Our target is the Rap1a/Tai family immunity protein from Rhizobium.

Here is its sequence: MKRAILVSCAVLAASYANAMDAKELAGFCEKDISYAGAYISGFLDTWHENELAMVIVKNEVKEERAVKTIRQFVVGKFCIPPKANVALGIRVACDWVETHPEMGDIRASRAIFNAYNAAWPCIFDQ

And here is the minibinder we start from: MDFFKNSPLYSEEDYKDFLKLYKKYGFSPELLAILVDAYKKGKDMFGDEFPFKTAEEFTDYIFEN

Predicted starting complex, target first:
């Protein structure tokens, strides 16, 4: 019994950690904003760490075009303004997933990228 | 390169990618980790839409434009 329960918990944990889709996130935004907020805050924490990694990239990679390309894959195509806070990030992500039900099958993390790309496009290329 | 070999964060396949990129580009371990991690994240996030089949191909795209 205990071994079967542990195996089931491991399978469920792996399934749970494997993929949340945008439809599931939208559901949490509506019915359990604390859970949606925790997920989106985790995305933003990872994003902050990825921005710090760009310091290493900028120190070692001299070609600015290569740095910009690496940034797009490491961080994304969005630039969150310094005055934005986590609550605004949650609202932007939740609004996007709630207004794009046709994209409900994509990963939640991809939906958050799309939301932030739309809300905060980078303007450093002009 | 030895700290990649026994790291719980990286597989044997990752280690082979690190060695290959190190031989080709001579980047620091930190930059190699950033590039390999970015490749793995992109592959995981985009699945079959991700156009690069290996970390080397991904890195070549970035630097061979």
């Amino acid at each position: 019994m205990k071994r079967a329960i542990l195996v089931s918990c491991a399978v469920l944990a792996a399934s749970y950690a494997n993929a949340m889709d945008a439809k599931e996130l939208a559901g949490f935004c509506e019915k359990d904003i604390s859970y949606a907020g925790a997920y989106i805050s985790g995305f933003l924490d990872t994003w902050h760490e990825n921005e710090l990694a760009m310091v290493i990239v900028k120190n070692e990679v001299k070609e600015e075009r290569a740095v910009k390309t690496i940034r797009q894959f490491v961080v994304g195509k969005f630039c969150i303004p310094p005055k934005a806070n986590v609550a605004l990030g949650i609202r932007v992500a939740c609004d996007w997933v709630e207004t794009h039900p046709e994209m409900g099958d994509i990963r939640a993390s991809r939906a958050i990228f799309n939301a932030y790309n739309a809300a905060w496009p980078c303007i450093f290329d002009q | 390169m030895d700290f990649f070999k026994n790291s719980p964060l990286y597989s044997e396949e990752d280690y082979k990618d690190f060695l290959k990129l190190y031989k080709k580009y001579g980047f620091s371990p930190e930059l190699l980790a950033i590039l390999v991690d970015a490749y793995k994240k992109g592959k995981d996030m985009f699945g079959d839409e991700f156009p690069f089949k290996t970390a080397e191909e991904f890195t070549d795209y970035i630097f061979e434009n």

The structures are computed rather than measured, so take every effect on binding as a prediction.

The first variant modifies the binder through F27D and K41Q, and its predicted affinity falls sharply. Beforehand, binder K41 hydrogen-bonds to the backbone of target V74 and rests against target F113, while binder F27 only grazes target E60. Afterwards, the binder cannot be placed reliably, so we have no new contacts to inspect. Losing the lysine's reach could hurt, as could putting an acid near target E60. The starting sequence remains our working design.

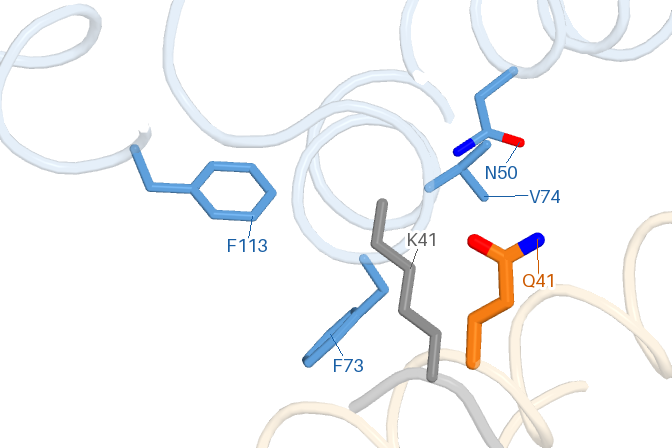
Binder change K41Q, with the old side chain in gray, the new one in orange, and target N50, F73, V74 and F113 in blue. Throughout, dashed lines are the polar contacts of just the one model drawn; the text counts only contacts that most of the models share.

The pair S7N and G42N likely favors complex formation, and it becomes the working design. Binder position 7 has no lasting contact with the target either way. Neither does binder G42, but the new N42 lies against target F73 and hydrogen-bonds to its backbone. Binder K41 also gains a bond to that backbone, while letting go of target F113. An amide meeting an available backbone group is the plausible source of the gain, though the two changes are never separated.

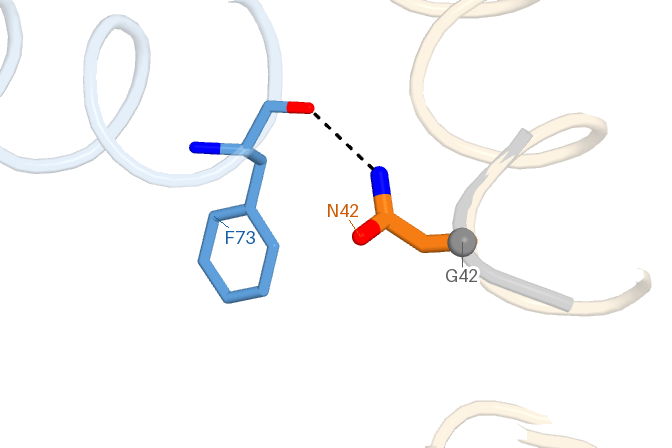
Binder change G42N beside target F73.

Under the variant with F27A and F63L, interaction with the target is predicted to be disfavored. Binder F63 sits against target V61 and A66, and the smaller leucine holds neither. Binder A27 gives up the faint touch on target E60. Elsewhere, binder S28 loses its backbone hydrogen bond to E60 and binder I62 leaves target A66, although binder A38 picks up target F73. I read this as a hydrophobic patch left underfilled, possibly with a loosened loop. We keep neither change.

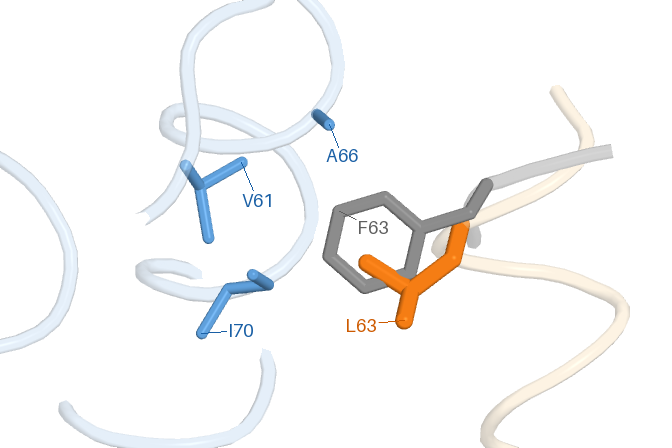
Binder change F63L with target V61, A66 and I70.

Now take L31R with D44Y, which seems to hurt predicted binding badly. In the working design, binder L31 nestles against target V57, E60 and V61, and binder D44 forms a salt bridge with target R107. The variant finds no dependable binding position. Arginine would bring a charge up against valines, and tyrosine cannot supply the aspartate's charge, so either could be responsible. Both are dropped.

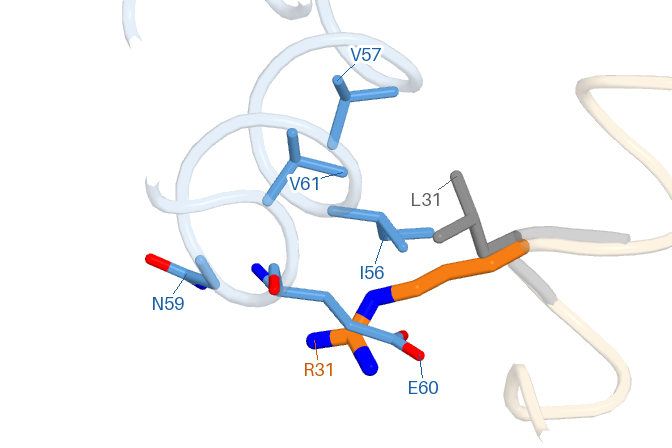
Binder change L31R, overlaid on the earlier design's pose, with target I56, V57, N59, E60 and V61.

As a result of N42M, M45F and F50Y, computed affinity decreases steeply. Binder M42 still meets target F73, but its side chain cannot make the asparagine's hydrogen bond. Binder F45 keeps target F113 and loses R110, and binder Y50 only brushes target F73, where phenylalanine sat snugly. A salt bridge from binder E49 to target R110 disappears too. With so much weakening at once, we cannot single out a culprit, and the working design stands.

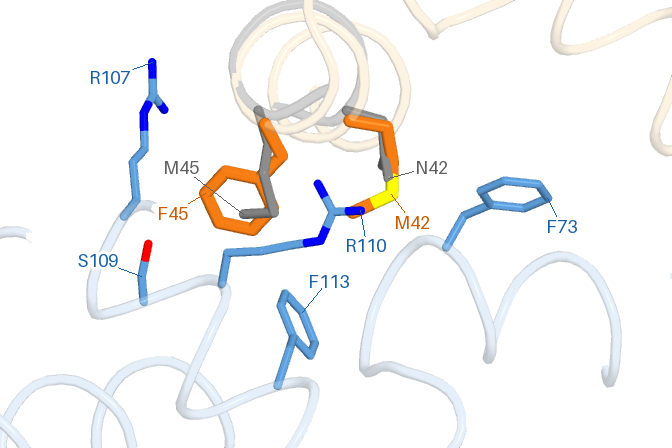
Binder changes M45F and N42M with target F73, R107, S109, R110 and F113.

The variant with F3E, F46Y and N65Q leads to a predicted gain in affinity, and all three go forward. Binder position 3 stays off the target, position 46 leans on target R110 with either ring, and position 65 just skims target R65 with either amide. What is new is that binder M45 reaches target S109. Tyrosine is a reasonable partner for arginine, but these contacts do not really explain the improvement.

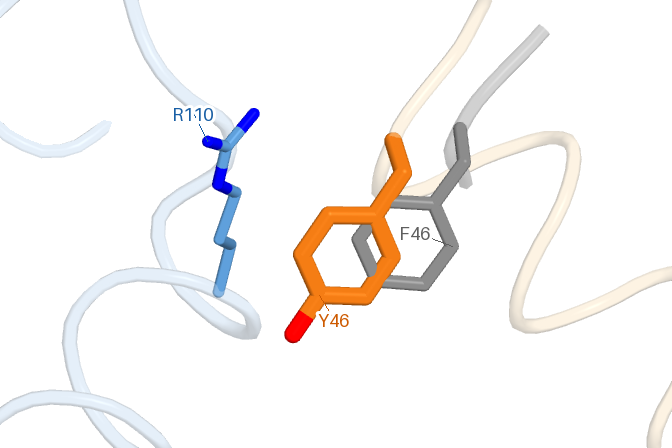
Binder change F46Y beside target R110.

Next the binder is modified through Y22K, E30K and F52P, and its modeled affinity holds about steady. Binder positions 22 and 52 have no stable target contact before or after. Binder K30 lies on target I56 just as the glutamate does, suggesting that this contact uses the carbon stem of the side chain, whatever its charge. Binder L31 loses target V61 and binder M45 loses target S109, at no evident net cost. We stay with the working design.

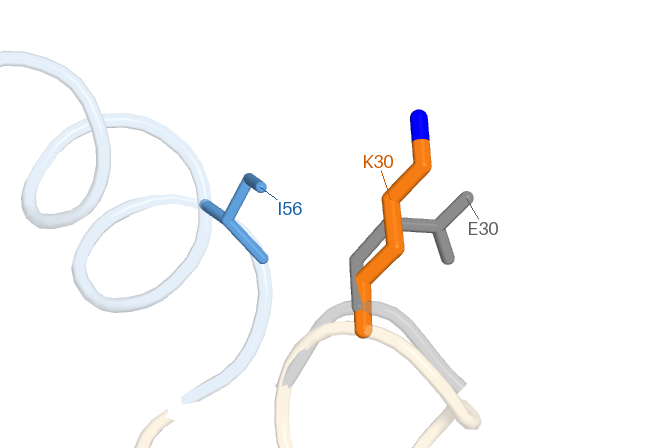
Binder change E30K beside target I56.

On their own, E30K and F52P likely leave complex formation unaffected. Binder K30 again rests on target I56, and binder P52 stays clear. Binder Y61 gains target F73 and binder I62 gains target T69, while binder M45 slips off target S109. Comparing this with the previous variant suggests that Y22K matters little. Nothing is carried forward.

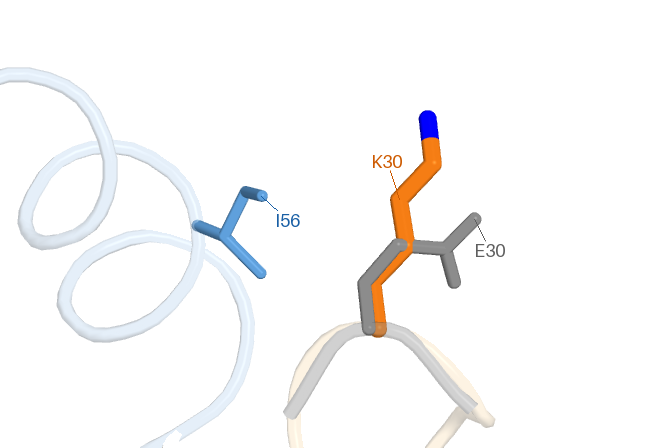
Binder change E30K in this variant, again with target I56.

Under E30V, L31E and F63S, the interaction is expected to be strongly disfavored. In the working design, binder E30 covers target I56, binder L31 covers target V57, E60 and V61, and binder F63 covers target V61, A66 and I70. No trustworthy arrangement emerges for the variant. Presumably a carboxylate at binder position 31 suits neither the valines nor the nearby glutamate, and serine is too small and polar to replace a phenyl ring. We discard the set.

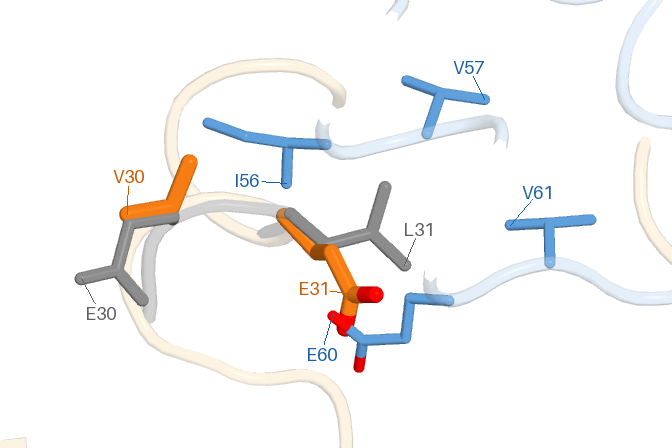
Binder changes L31E and E30V, overlaid on the earlier design's pose, with target I56, V57, E60 and V61.

The combination of E30W, E49Q and Q65E seems to hurt modeled binding. Binder W30 retains target I56, and binder position 65 remains at the fringe of target R65, so its new charge earns no salt bridge. Binder Q49 makes a hydrogen bond to target R110 where glutamate made a salt bridge, and binder M45 loses target S109. The lost charge pairing may contribute, though the bulky tryptophan cannot be excluded. The working design is unchanged.

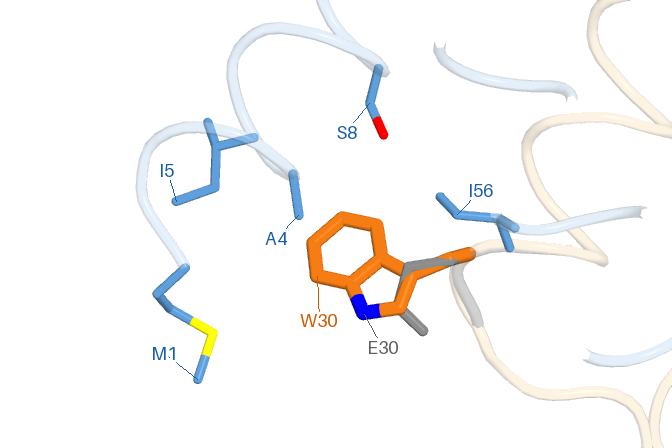
Binder change E30W, with the old binder overlaid on the new pose, near target M1, A4, I5, S8 and I56.

With F27A, Y46D and Y61F, predicted affinity holds, and we do not adopt them. Binder D46 replaces the ring's contact on target R110 with a salt bridge, while binder E49 loses its own, so one acid appears to stand in for another. Binder D44 adds a backbone hydrogen bond with target R107, which binder M45 now also touches. Binder F61 only grazes the target, as the tyrosine did, and binder A27 loses its slight contact. Since F27A is tolerated here, F63L becomes the likelier cause of their earlier joint loss.

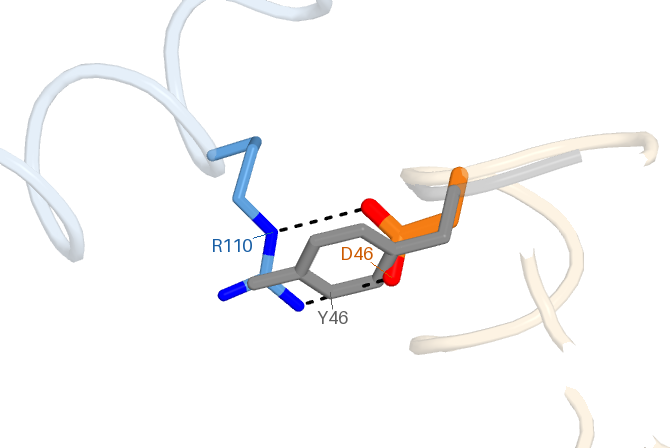
Binder change Y46D beside target R110.

The variant with I34V and F58M comes out at roughly equal predicted affinity. Binder I34 fits against target A53, I56 and V57, which the shorter valine scarcely reaches. Binder M58 keeps the phenylalanine's contact with target F73. Meanwhile binder A38 meets target V74, and binder F52 and I62 meet target F73, though binder M45 leaves target S109. The new packing may offset the old. We retain the working design.

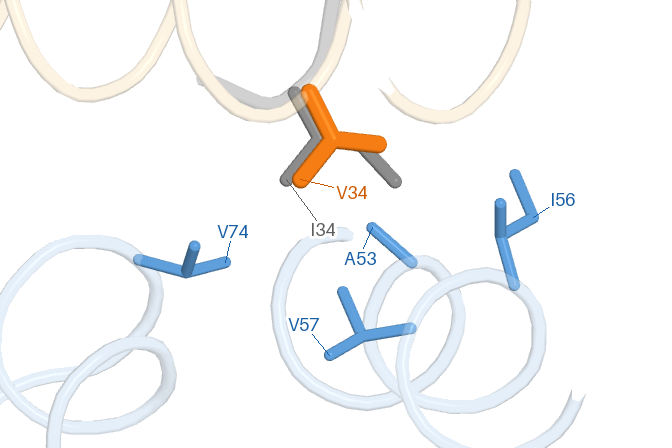
Binder change I34V with target A53, I56, V57 and V74.

When the binder is modified through K41F, D44L and I62V, its computed affinity falls. Binder K41, which by now only brushes target N50, becomes a ring resting on target F113. Binder V62 keeps the isoleucine's partners, target A66 and I70. Binder L44, however, hardly touches target R107, and the salt bridge is gone. That is the most visible loss and my best guess at the cause. All three are set aside.

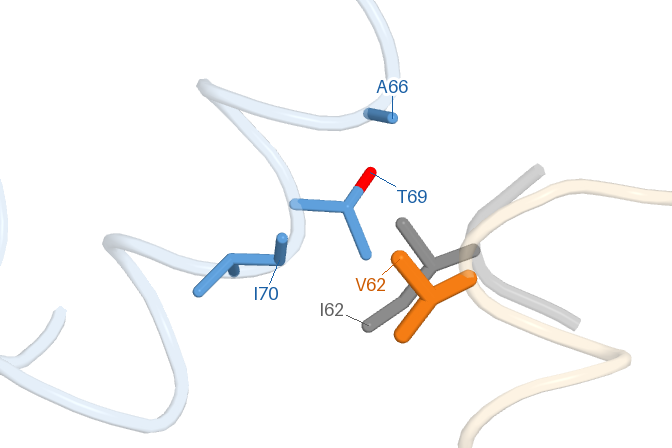
Binder change I62V with target A66, T69 and I70.

Together, F18A, Y22K and K41M likely favor complex formation, and they enter the working design. Binder positions 18 and 22 have no settled target contact in either form. Binder M41 trades the lysine's glancing contact with target N50 for packing against target V74, a good match for a flexible, nonpolar chain. Binder D44 also gains a hydrogen bond to target N18, and binder I62 reaches target T69. Y22K looked neutral earlier, which points toward K41M, although F18A could act through the binder's fold.

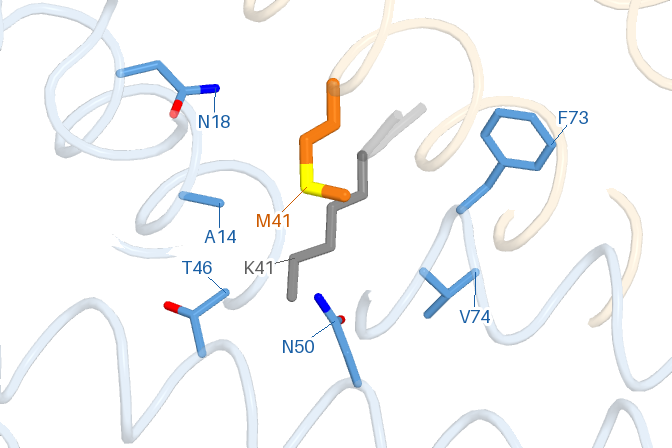
Binder change K41M with target A14, N18, T46, N50, F73 and V74.

Under Y10F and F58Y, interaction with the target is predicted to be heavily disfavored. Binder position 10 stays off the interface, and binder Y58 lies on target F73 as the phenylalanine does. Binder D44 loses its bond to target N18, which seems too little to explain so large a drop. Perhaps the added hydroxyl is awkward in nonpolar surroundings, or the removed one supports the fold. We keep neither change.

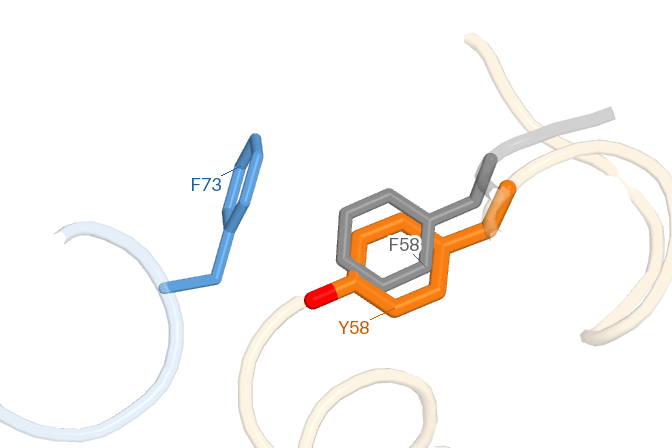
Binder change F58Y beside target F73.

The set L31Y, E49H and F58M seems to hurt predicted binding severely, and it is not taken up. In the working design, binder L31 fits against target V57, E60 and V61, binder E49 pairs with target R110, and binder F58 meets target F73. The variant has no convincing placement on the target. F58M was tolerated alongside I34V, so suspicion falls on an oversized ring at binder position 31, the missing charge at 49, or both.

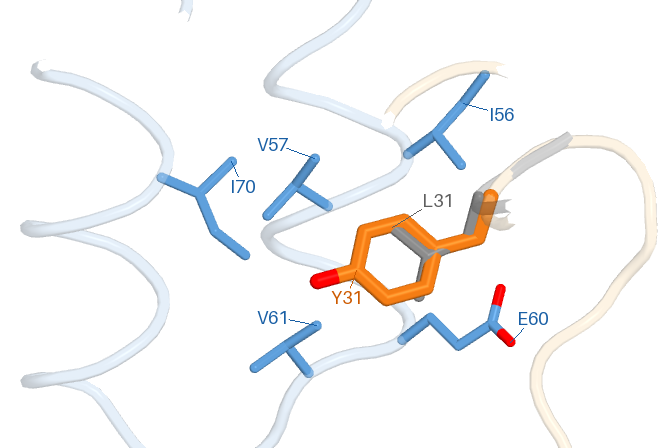
Binder change L31Y, overlaid on the earlier design's pose, with target I56, V57, E60, V61 and I70.

So the best design overall carries F3E, S7N, F18A, Y22K, K41M, G42N, F46Y and N65Q. It is predicted to bind far better than the start, and its interface is modeled with confidence.

Here is its sequence: MDEFKNNPLYSEEDYKDALKLKKKYGFSPELLAILVDAYKMNKDMYGDEFPFKTAEEFTDYIFEQ

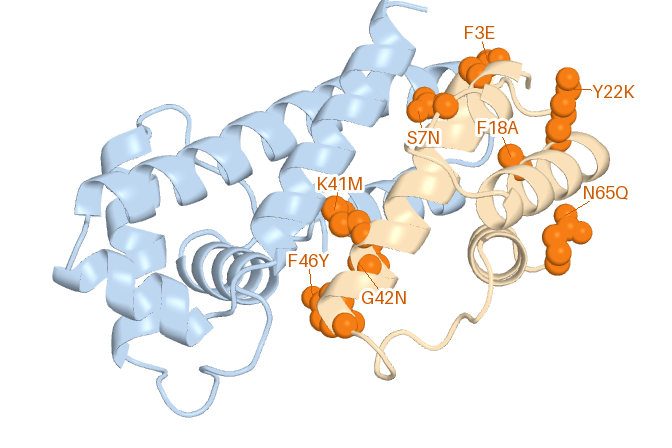
The whole final complex, with the target in pale blue, the binder in pale orange, and side chains that differ from the start as orange spheres.

What does this target want from a binder? The predictions favor hydrophobic cover along its helices: binder L31 and I34 over the target stretch from A53 to V61, binder L35 and I62 on target I70, and a large ring at binder 63 against target V61 and A66. Around target F73 and V74, they favor binder F50 and F58, methionine at 41, and an asparagine at 42 that can bond to the backbone. Toward target R107 and R110, they favor acids, at binder 44 and at 49 or perhaps 46, with binder M45 and Y46 packed alongside. Binder S28 supplies hydrogen bonding to target E60, while binder position 30 accepts either charge.

The predictions argue against a charged or bulky residue at binder 31, a smaller one at 63, hydroxyls on the rings at 50 and 58, and leaving either of those target arginines without an acidic partner. Each of those warnings is an inference from changes made in combination.